Substitutions in a minibinder against a nucleoside deaminase

The starting design is a helical minibinder of 91 residues, modelled against a nucleoside deaminase from the Patescibacteria group. Nothing here is measured in a lab: the structures are computed, and every effect is judged by prediction.

Target sequence: MDKGDEKFMKIAIEEAQNAQWPFGAVLVKDGKLIAQAGSGDGNDRDGLIDPTAHAEVNVIRKACKKLKTHNLKDMTMYASCEPCALCIGAAWYAGIRDIVYGTTIKEMNKRTVDTWGDIDLRFPFECAEWPLHQKIALRGGIFKEEIMSLYPKKD

Starting design: DEKLMAMMRQLDDEAEALDIEAVQQTIAAIKAYLGVSPANQEDFAKIEKKALAILAEIKATDDPEERAKLMDKAKKVLKQQMRYSKIKPPQ

The predicted pose of the binder on its target:
């Protein structure tokens, strides 16, 4: 991982720290920050709990609105936690082909299971066997300890 | 969870009205409803303390616009308590 990856992952971590749920994401193009978001709507007063308001989906929506395009080609996504199946699909539809993650879903779930229960972030088969997973460059494992500290502790 | 959702809507309404005492009572009701594992009690309490400190600051503030900003901040902090309670995040 280079200094650019560390810089942008730190911004994703900051979003995770400030969000209702501890997940954050960033979109970058040509070394420039395009958008950042945490999970949940944060300011939604209608009481809506959107099951798709993941940090990755939120940041895609923000970038698309800012740039007035559906096409986020050549951008890199930084996500504090490995994207789930929903977020991989959203990234694919947006044209995103490069994703950097902090910690994994497996490691998050292992730490959080006694508080959040078993979080079903997967389809009925492993994400590594998805065609989309094979076509998107997934790399990561940076700031794992810092990110994991945002999650509830195992009993 | 219909009961939690109802309490959260009540909290939103009370916060919008800047009814600090009602907000405090609703916070206590939500806390009593939520489960918090022993390993996470300290982190839960830290967030609660931050929210209560902001509510105390609101009582000392005369400007209605600043009171509203502080109330939004307190509400945001309180919603983070869910990280440490036995509620599955929406996915």
């Amino acid at each position: 991982m280079d200094k650019g990856d560390e810089k942008f992952m730190k911004i994703a971590i900051e979003e995770a720290q400030n969000a209702q749920w501890p997940f954050g994401a960033v979109l970058v193009k040509d070394g420039k920050l395009i958008a950042q978001a945490g999970s949940g709507d944060g300011n939604d007063r209608d009481g809506l709990i959107d099951p798709t308001a993941h940090a990755e989906v939120n940041v895609i929506r923000k970038a698309c609105k800012k740039l007035k395009t559906h096409n986020l080609k050549d951008m890199t996504m930084y996500a504090s936690c490995e994207p789930c199946a929903l977020c991989i699909g959203a990234a694919w539809y947006a044209g995103i082909r490069d994703i950097v993650y902090g910690t994994t879903i497996k490691e998050m779930n292992k730490r959080t299971v006694d508080t959040w229960g078993d979080i079903d972030l997967r389809f009925p088969f492993e994400c590594a066997e998805w065609p989309l997973h094979q076509k998107i460059a997934l790399r990561g494992g940076i700031f794992k300890e810092e990110i994991m500290s945002l999650y509830p502790k195992k009993d | 969870d219909e009961k939690l959702m109802a309490m959260m809507r009540q909290l939103d309404d009370e916060a919008e009205a800047l009814d600090i005492e009602a907000v405090q009572q609703t916070i206590a009701a939500i806390k009593a409803y939520l489960g918090v594992s022993p390993a996470n009690q300290e982190d839960f309490a830290k967030i609660e303390k931050k929210a209560l400190a902001i509510l105390a600051e609101i009582k000392a503030t005369d400007d209605p616009e600043e009171r509203a900003k502080l109330m939004d901040k307190a509400k945001k902090v309180l919603k983070q308590q869910m990280r440490y309670s036995k509620i599955k995040p929406p996915q």

The binder lays helix 4 against target residues A16 to P22, where its Q80 and R83 hydrogen-bond to the backbone and its M82 rests on W21. Its C-terminal tail continues across target W21, W116 and I119 to H54. On helix 3, binder N40 and D43 hold target K153. Each mutant is compared with the parent sequence, meaning the best design up to that point.

Mutant 1 combines N40E, Q80E and P90F. N40, on helix 3, hydrogen-bonds to target T115 and the K153 backbone; Q80, on helix 4, bonds to the target backbone at Q17, N18 and A19; and P90, in the tail, lies against target W21. Predicted binding is sharply reduced. No reliable pose emerges, and the blame cannot be divided, though both glutamates give up an amide's ability to donate hydrogen bonds.

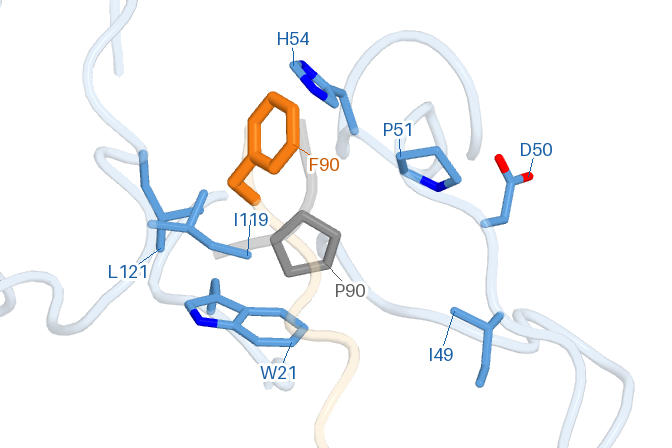
P90F with target W21, P51, H54 and I119, showing the old side chain in gray, the new one in orange and target residues in blue. In every panel, a dashed line is a polar contact in that particular model; the text goes by what most predictions agree on, which may be fewer bonds.

Mutant 2 carries S37N, A39Y and P90Y. Loop residue S37 hydrogen-bonds to target D155, A39 on helix 3 grazes target K153 to D155, and P90 meets target W21. The mutant comes out far behind in the prediction. Its placement is uncertain. Like mutant 1, it puts an aromatic ring at position 90, which is suggestive but does not isolate the cause.

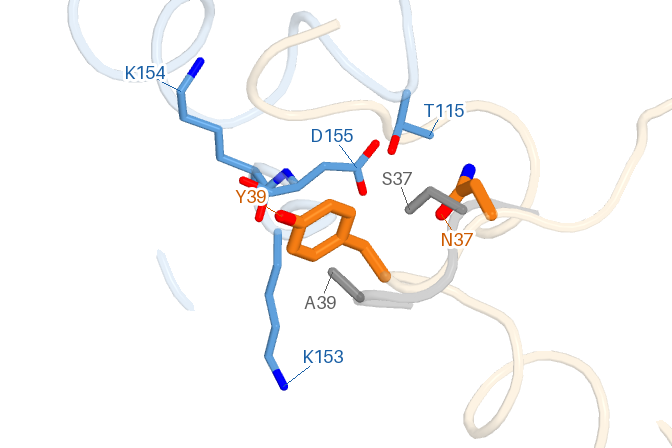
A39Y and S37N, laid onto the parent's pose, with target T115, K153, K154 and D155.

Mutant 3 is K88M, replacing a tail lysine that hydrogen-bonds to the backbone of target D118. Predicted binding is improved, and this becomes the parent sequence. The methionine only brushes target W21, and binder N40 loses its bond to target T115, so the contacts do not explain the gain. An uncharged, flexible side chain may simply sit more easily beside this hydrophobic patch.

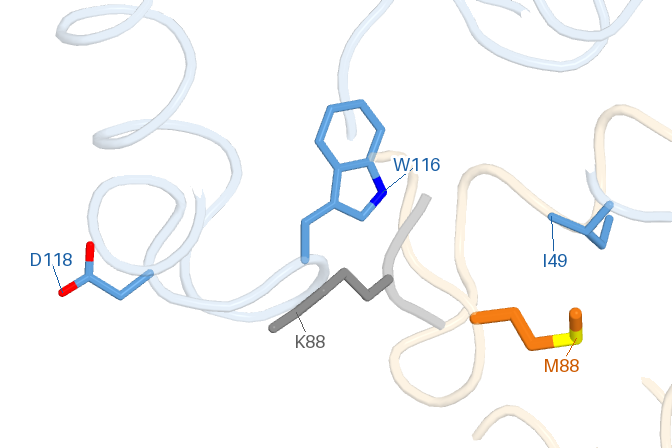
K88M with target I49, W116 and D118.

Mutant 4 makes the substitution K79I on helix 4, where the lysine lies against target Q20 and D44. This is predicted to impair binding severely. The model finds no dependable arrangement for the complex. A long, positive side chain probably suits the acidic loop around target D44 in a way that short, branched isoleucine cannot.

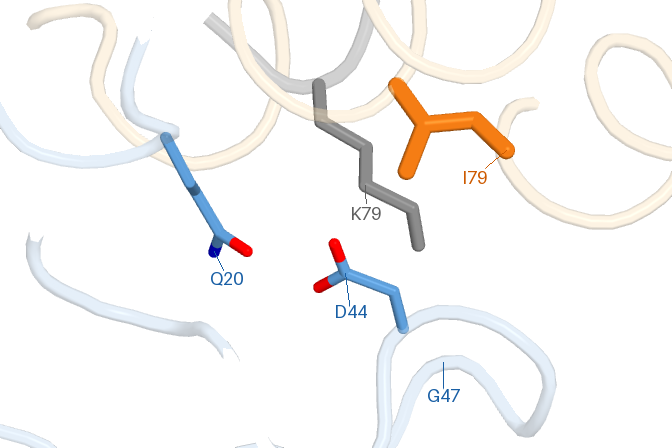
K79I, laid onto the parent's pose, with target Q20, D44 and G47.

Mutant 5, Q80D, alters the helix 4 glutamine that hydrogen-bonds to the backbone of target Q17 and A19. Predicted binding is greatly reduced. Again there is no trustworthy pose. Aspartate is shorter and cannot donate hydrogen bonds to backbone carbonyls, and the lack of a donor would also apply to the glutamate in mutant 1.

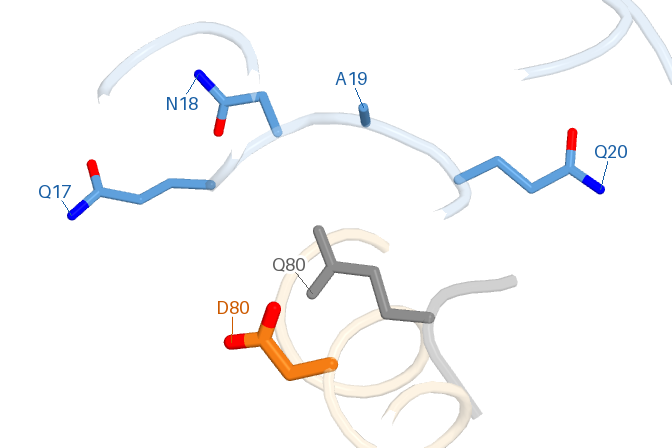
Q80D with target Q17, N18, A19 and Q20.

Mutant 6 introduces M82W on helix 4, where methionine rests on target W21. It comes out ahead in the prediction and takes over as the parent sequence, retaining K88M. The tryptophan keeps the W21 contact and also reaches target L48. Elsewhere, binder I87 settles against L48, and binder R9 gains a salt bridge to target D46. The broad indole ring likely covers the nonpolar surface around W21 more fully.

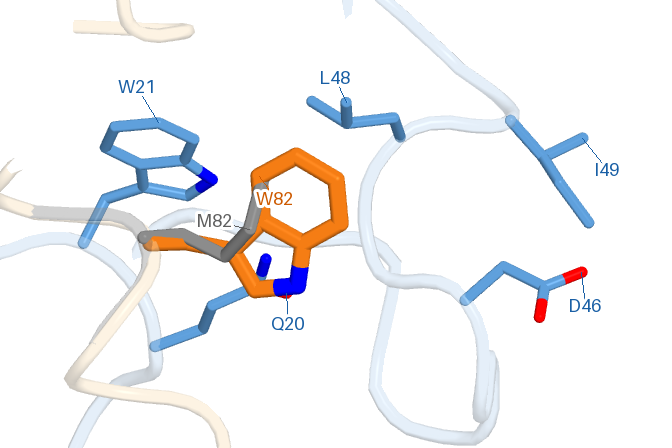
M82W with target Q20, W21, D46, L48 and I49.

Mutant 7 is P89N. This tail proline nestles among target W21, F23, W116 and I119. The mutant falls far behind in the prediction. Asparagine makes no lasting contact and the binder shifts: its I87 moves onto target W116 and P152, while its R9 loses target D46 and its K79 loses target Q20 and D44. Proline probably both fills the hydrophobic site and stiffens the tail.

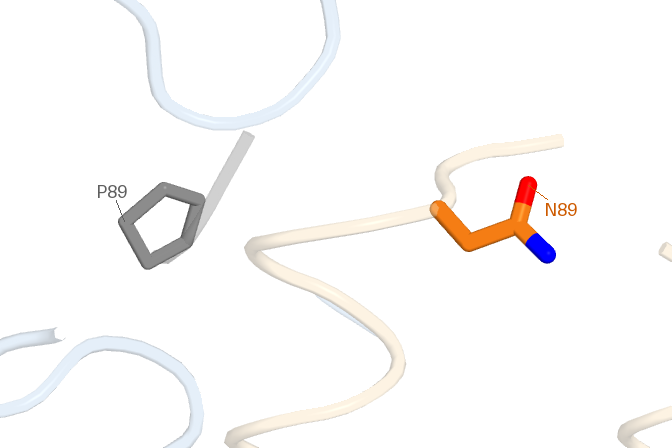
P89N, with the parent laid onto the new pose and no target residue near enough to draw.

Mutant 8 has M88F, at a tail position whose methionine has no persistent target contact. Predicted binding is reduced. Phenylalanine does reach target I119, but binder P89 loses that same residue, and the hydrogen bonds from binder K86 to target D114 and from binder P90 to target S39 disappear. The rigid ring seems to win its contact by disturbing its neighbours.

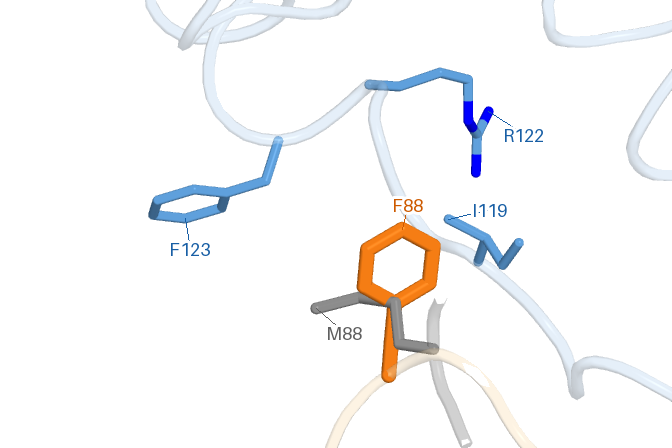
M88F with target I119, R122 and F123.

Mutant 9 is R9K, on helix 1. The arginine forms a salt bridge with target D46 and also lies against the like-charged target R45. Predicted binding is essentially unchanged, and the parent sequence stays. Lysine holds no steady contact, and binder W82 and I87 both leave target L48. Losing the salt bridge may be offset by relief from repulsion, and the L48 contacts appear dispensable.

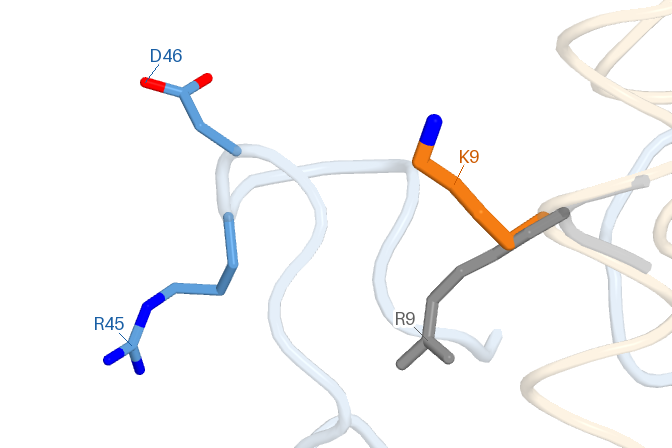
R9K with target R45 and D46.

Mutant 10 brings together Q80E, W82K and M88K. On helix 4, Q80 bonds to the backbone of target Q17 and A19, and W82 covers target W21 and L48; M88 in the tail has no stable partner. Together they are predicted to impair binding heavily. E80 and K82 scarcely reach the target, although K88 regains its bond to the target D118 backbone. Binder K79 loses target Q20 and D44, and binder R83 loses target A16. A loosened helix 4 is the likely cause, but the individual effects cannot be separated.

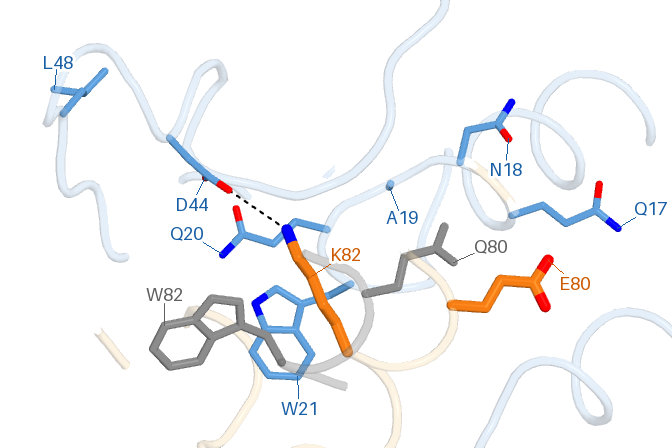
W82K and Q80E with target Q17 to W21, D44 and L48.

Mutant 11, L78V, changes a helix 4 leucine that makes no consistent contact with the target. Predicted binding is much reduced. Valine makes none either, yet the pose shifts. Binder K79, W82 and K86 lose contacts with target D44, L48 and D114 respectively, while the tail picks up target W116 and P51. The effect is presumably indirect: valine is smaller and less favorable in a helix, so it may support helix 4 poorly.

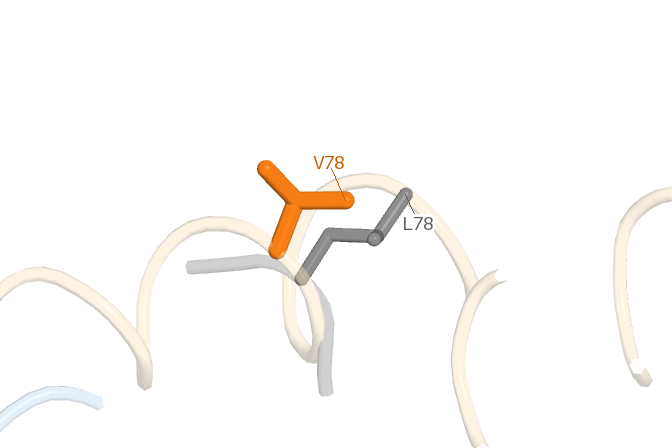
L78V, with no target residue close enough to be shown.

Mutant 12 places P89M in the tail, replacing the proline that sits among target W21, F23, W116 and I119. It comes out well behind in the prediction, a large loss. Methionine lies against target R122 instead, and binder I87 and P90 lose contacts with target L48 and S39. Hydrophobicity alone is apparently insufficient here, which points to proline's shape and backbone constraint.

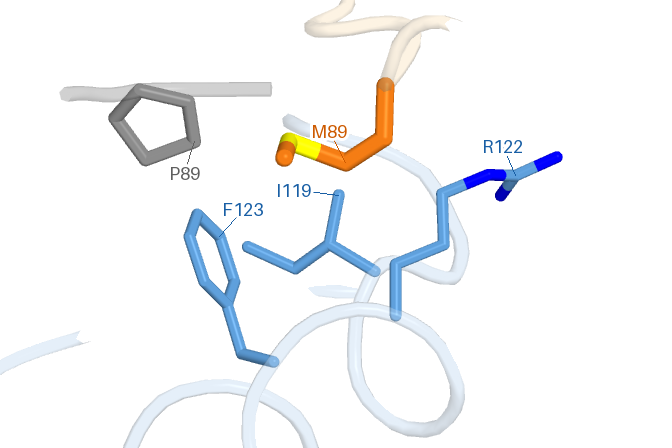
P89M, with the parent laid onto the new pose, beside target I119, R122 and F123.

Mutant 13 combines D43R, K86G and P90E. D43, on helix 3, forms a salt bridge with target K153. In the tail, K86 bonds to the target D114 backbone and touches T115, while P90 rests on target W21 and bonds through its backbone to target S39. Predicted binding is strongly reduced. R43 bonds to the target S149 backbone but sits near positive R111, G86 is barely in contact, and E90 lies against target H54. Binder I87 and P89 also lose contacts. The charge reversal, a floppier tail, or both could be responsible.

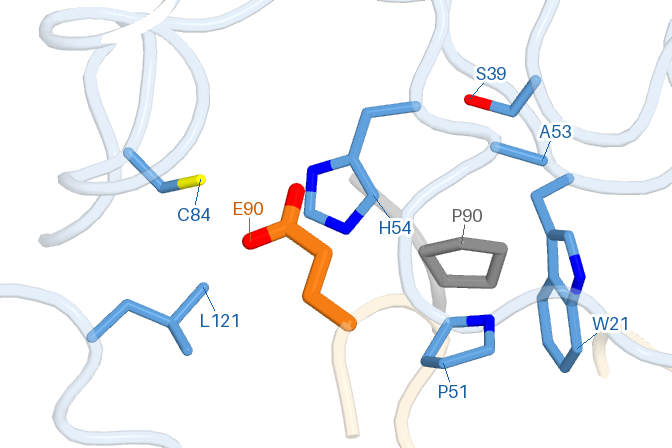
P90E with target W21, S39, P51, H54 and C84.

Mutant 14 is P89E, at the tail proline surrounded by target W21, F23, W116 and I119. The substitution is predicted to impair binding drastically. No convincing pose is found. Glutamate would bring a charge into a nonpolar site and, like asparagine and methionine, it lacks the ring that probably holds the tail in shape.

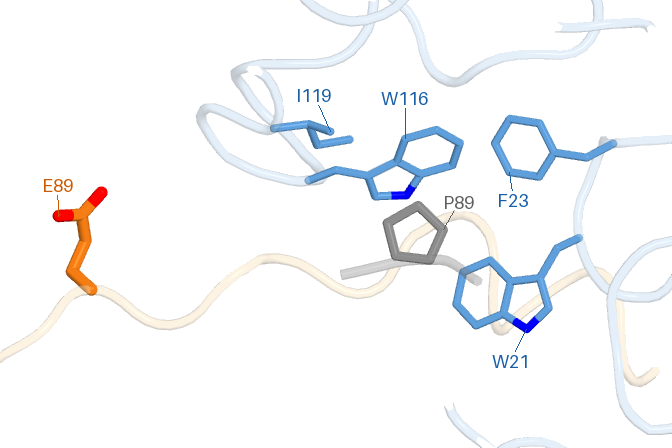
P89E, laid onto the parent's pose, with target W21, F23, W116 and I119.

Mutant 15 carries A15V, A39M and Q91I. A15, on helix 1, has no regular target contact; A39, on helix 3, touches target K153; and terminal Q91 lies against target F23 and M108. Predicted binding is improved, and all three substitutions are kept. V15 stays clear of the target, M39 extends across target K153 and D155, and I91 adds target I119 and a backbone hydrogen bond to target H54. Isoleucine plausibly suits this nonpolar pocket better than glutamine, but no substitution can be credited alone.

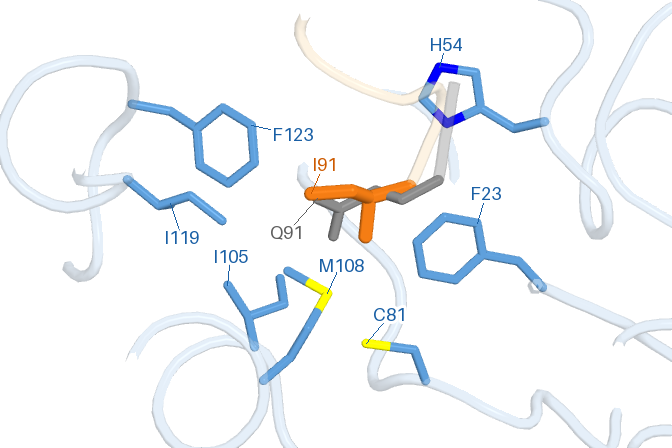
Q91I with target F23, H54, I105, M108 and I119.

Mutant 15 is the best design overall, differing from the start by A15V, A39M, M82W, K88M and Q91I. Its interface is confidently modelled, and its predicted binding is greatly improved over the starting design.

Final design: DEKLMAMMRQLDDEVEALDIEAVQQTIAAIKAYLGVSPMNQEDFAKIEKKALAILAEIKATDDPEERAKLMDKAKKVLKQQWRYSKIMPPI

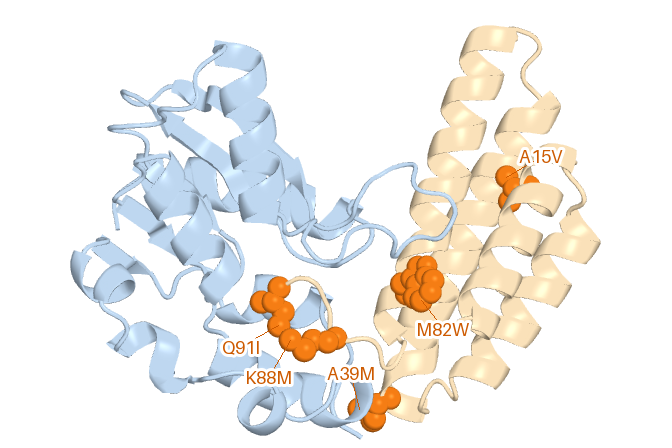
The final complex, with the target in pale blue, the binder in pale orange and side chains that differ from the start as orange spheres.

For this target, the predictions favor a binder anchored through helix 4 and its tail. The helix wants a long, positive K79 near target D44, a hydrogen-bond donor such as Q80 facing the backbone at target Q17 and A19, a large aromatic W82 on target W21, and leucine at 78, probably for support. Binder R83 bonds extensively to the target backbone, though it is never varied. In the tail, the predictions favor methionine over lysine or phenylalanine at 88, and above all proline at 89, among target W21, F23 and W116. Binder P90, a nonpolar residue at 91, and the helix 3 residues M39, N40 and D43 around target K153 look worth keeping, but are only ever changed in combination. The salt bridge from binder R9 appears optional. The predictions argue against acidic residues at 80, short branched residues at 78 or 79, replacing P89, and bulk that displaces the tail's existing contacts.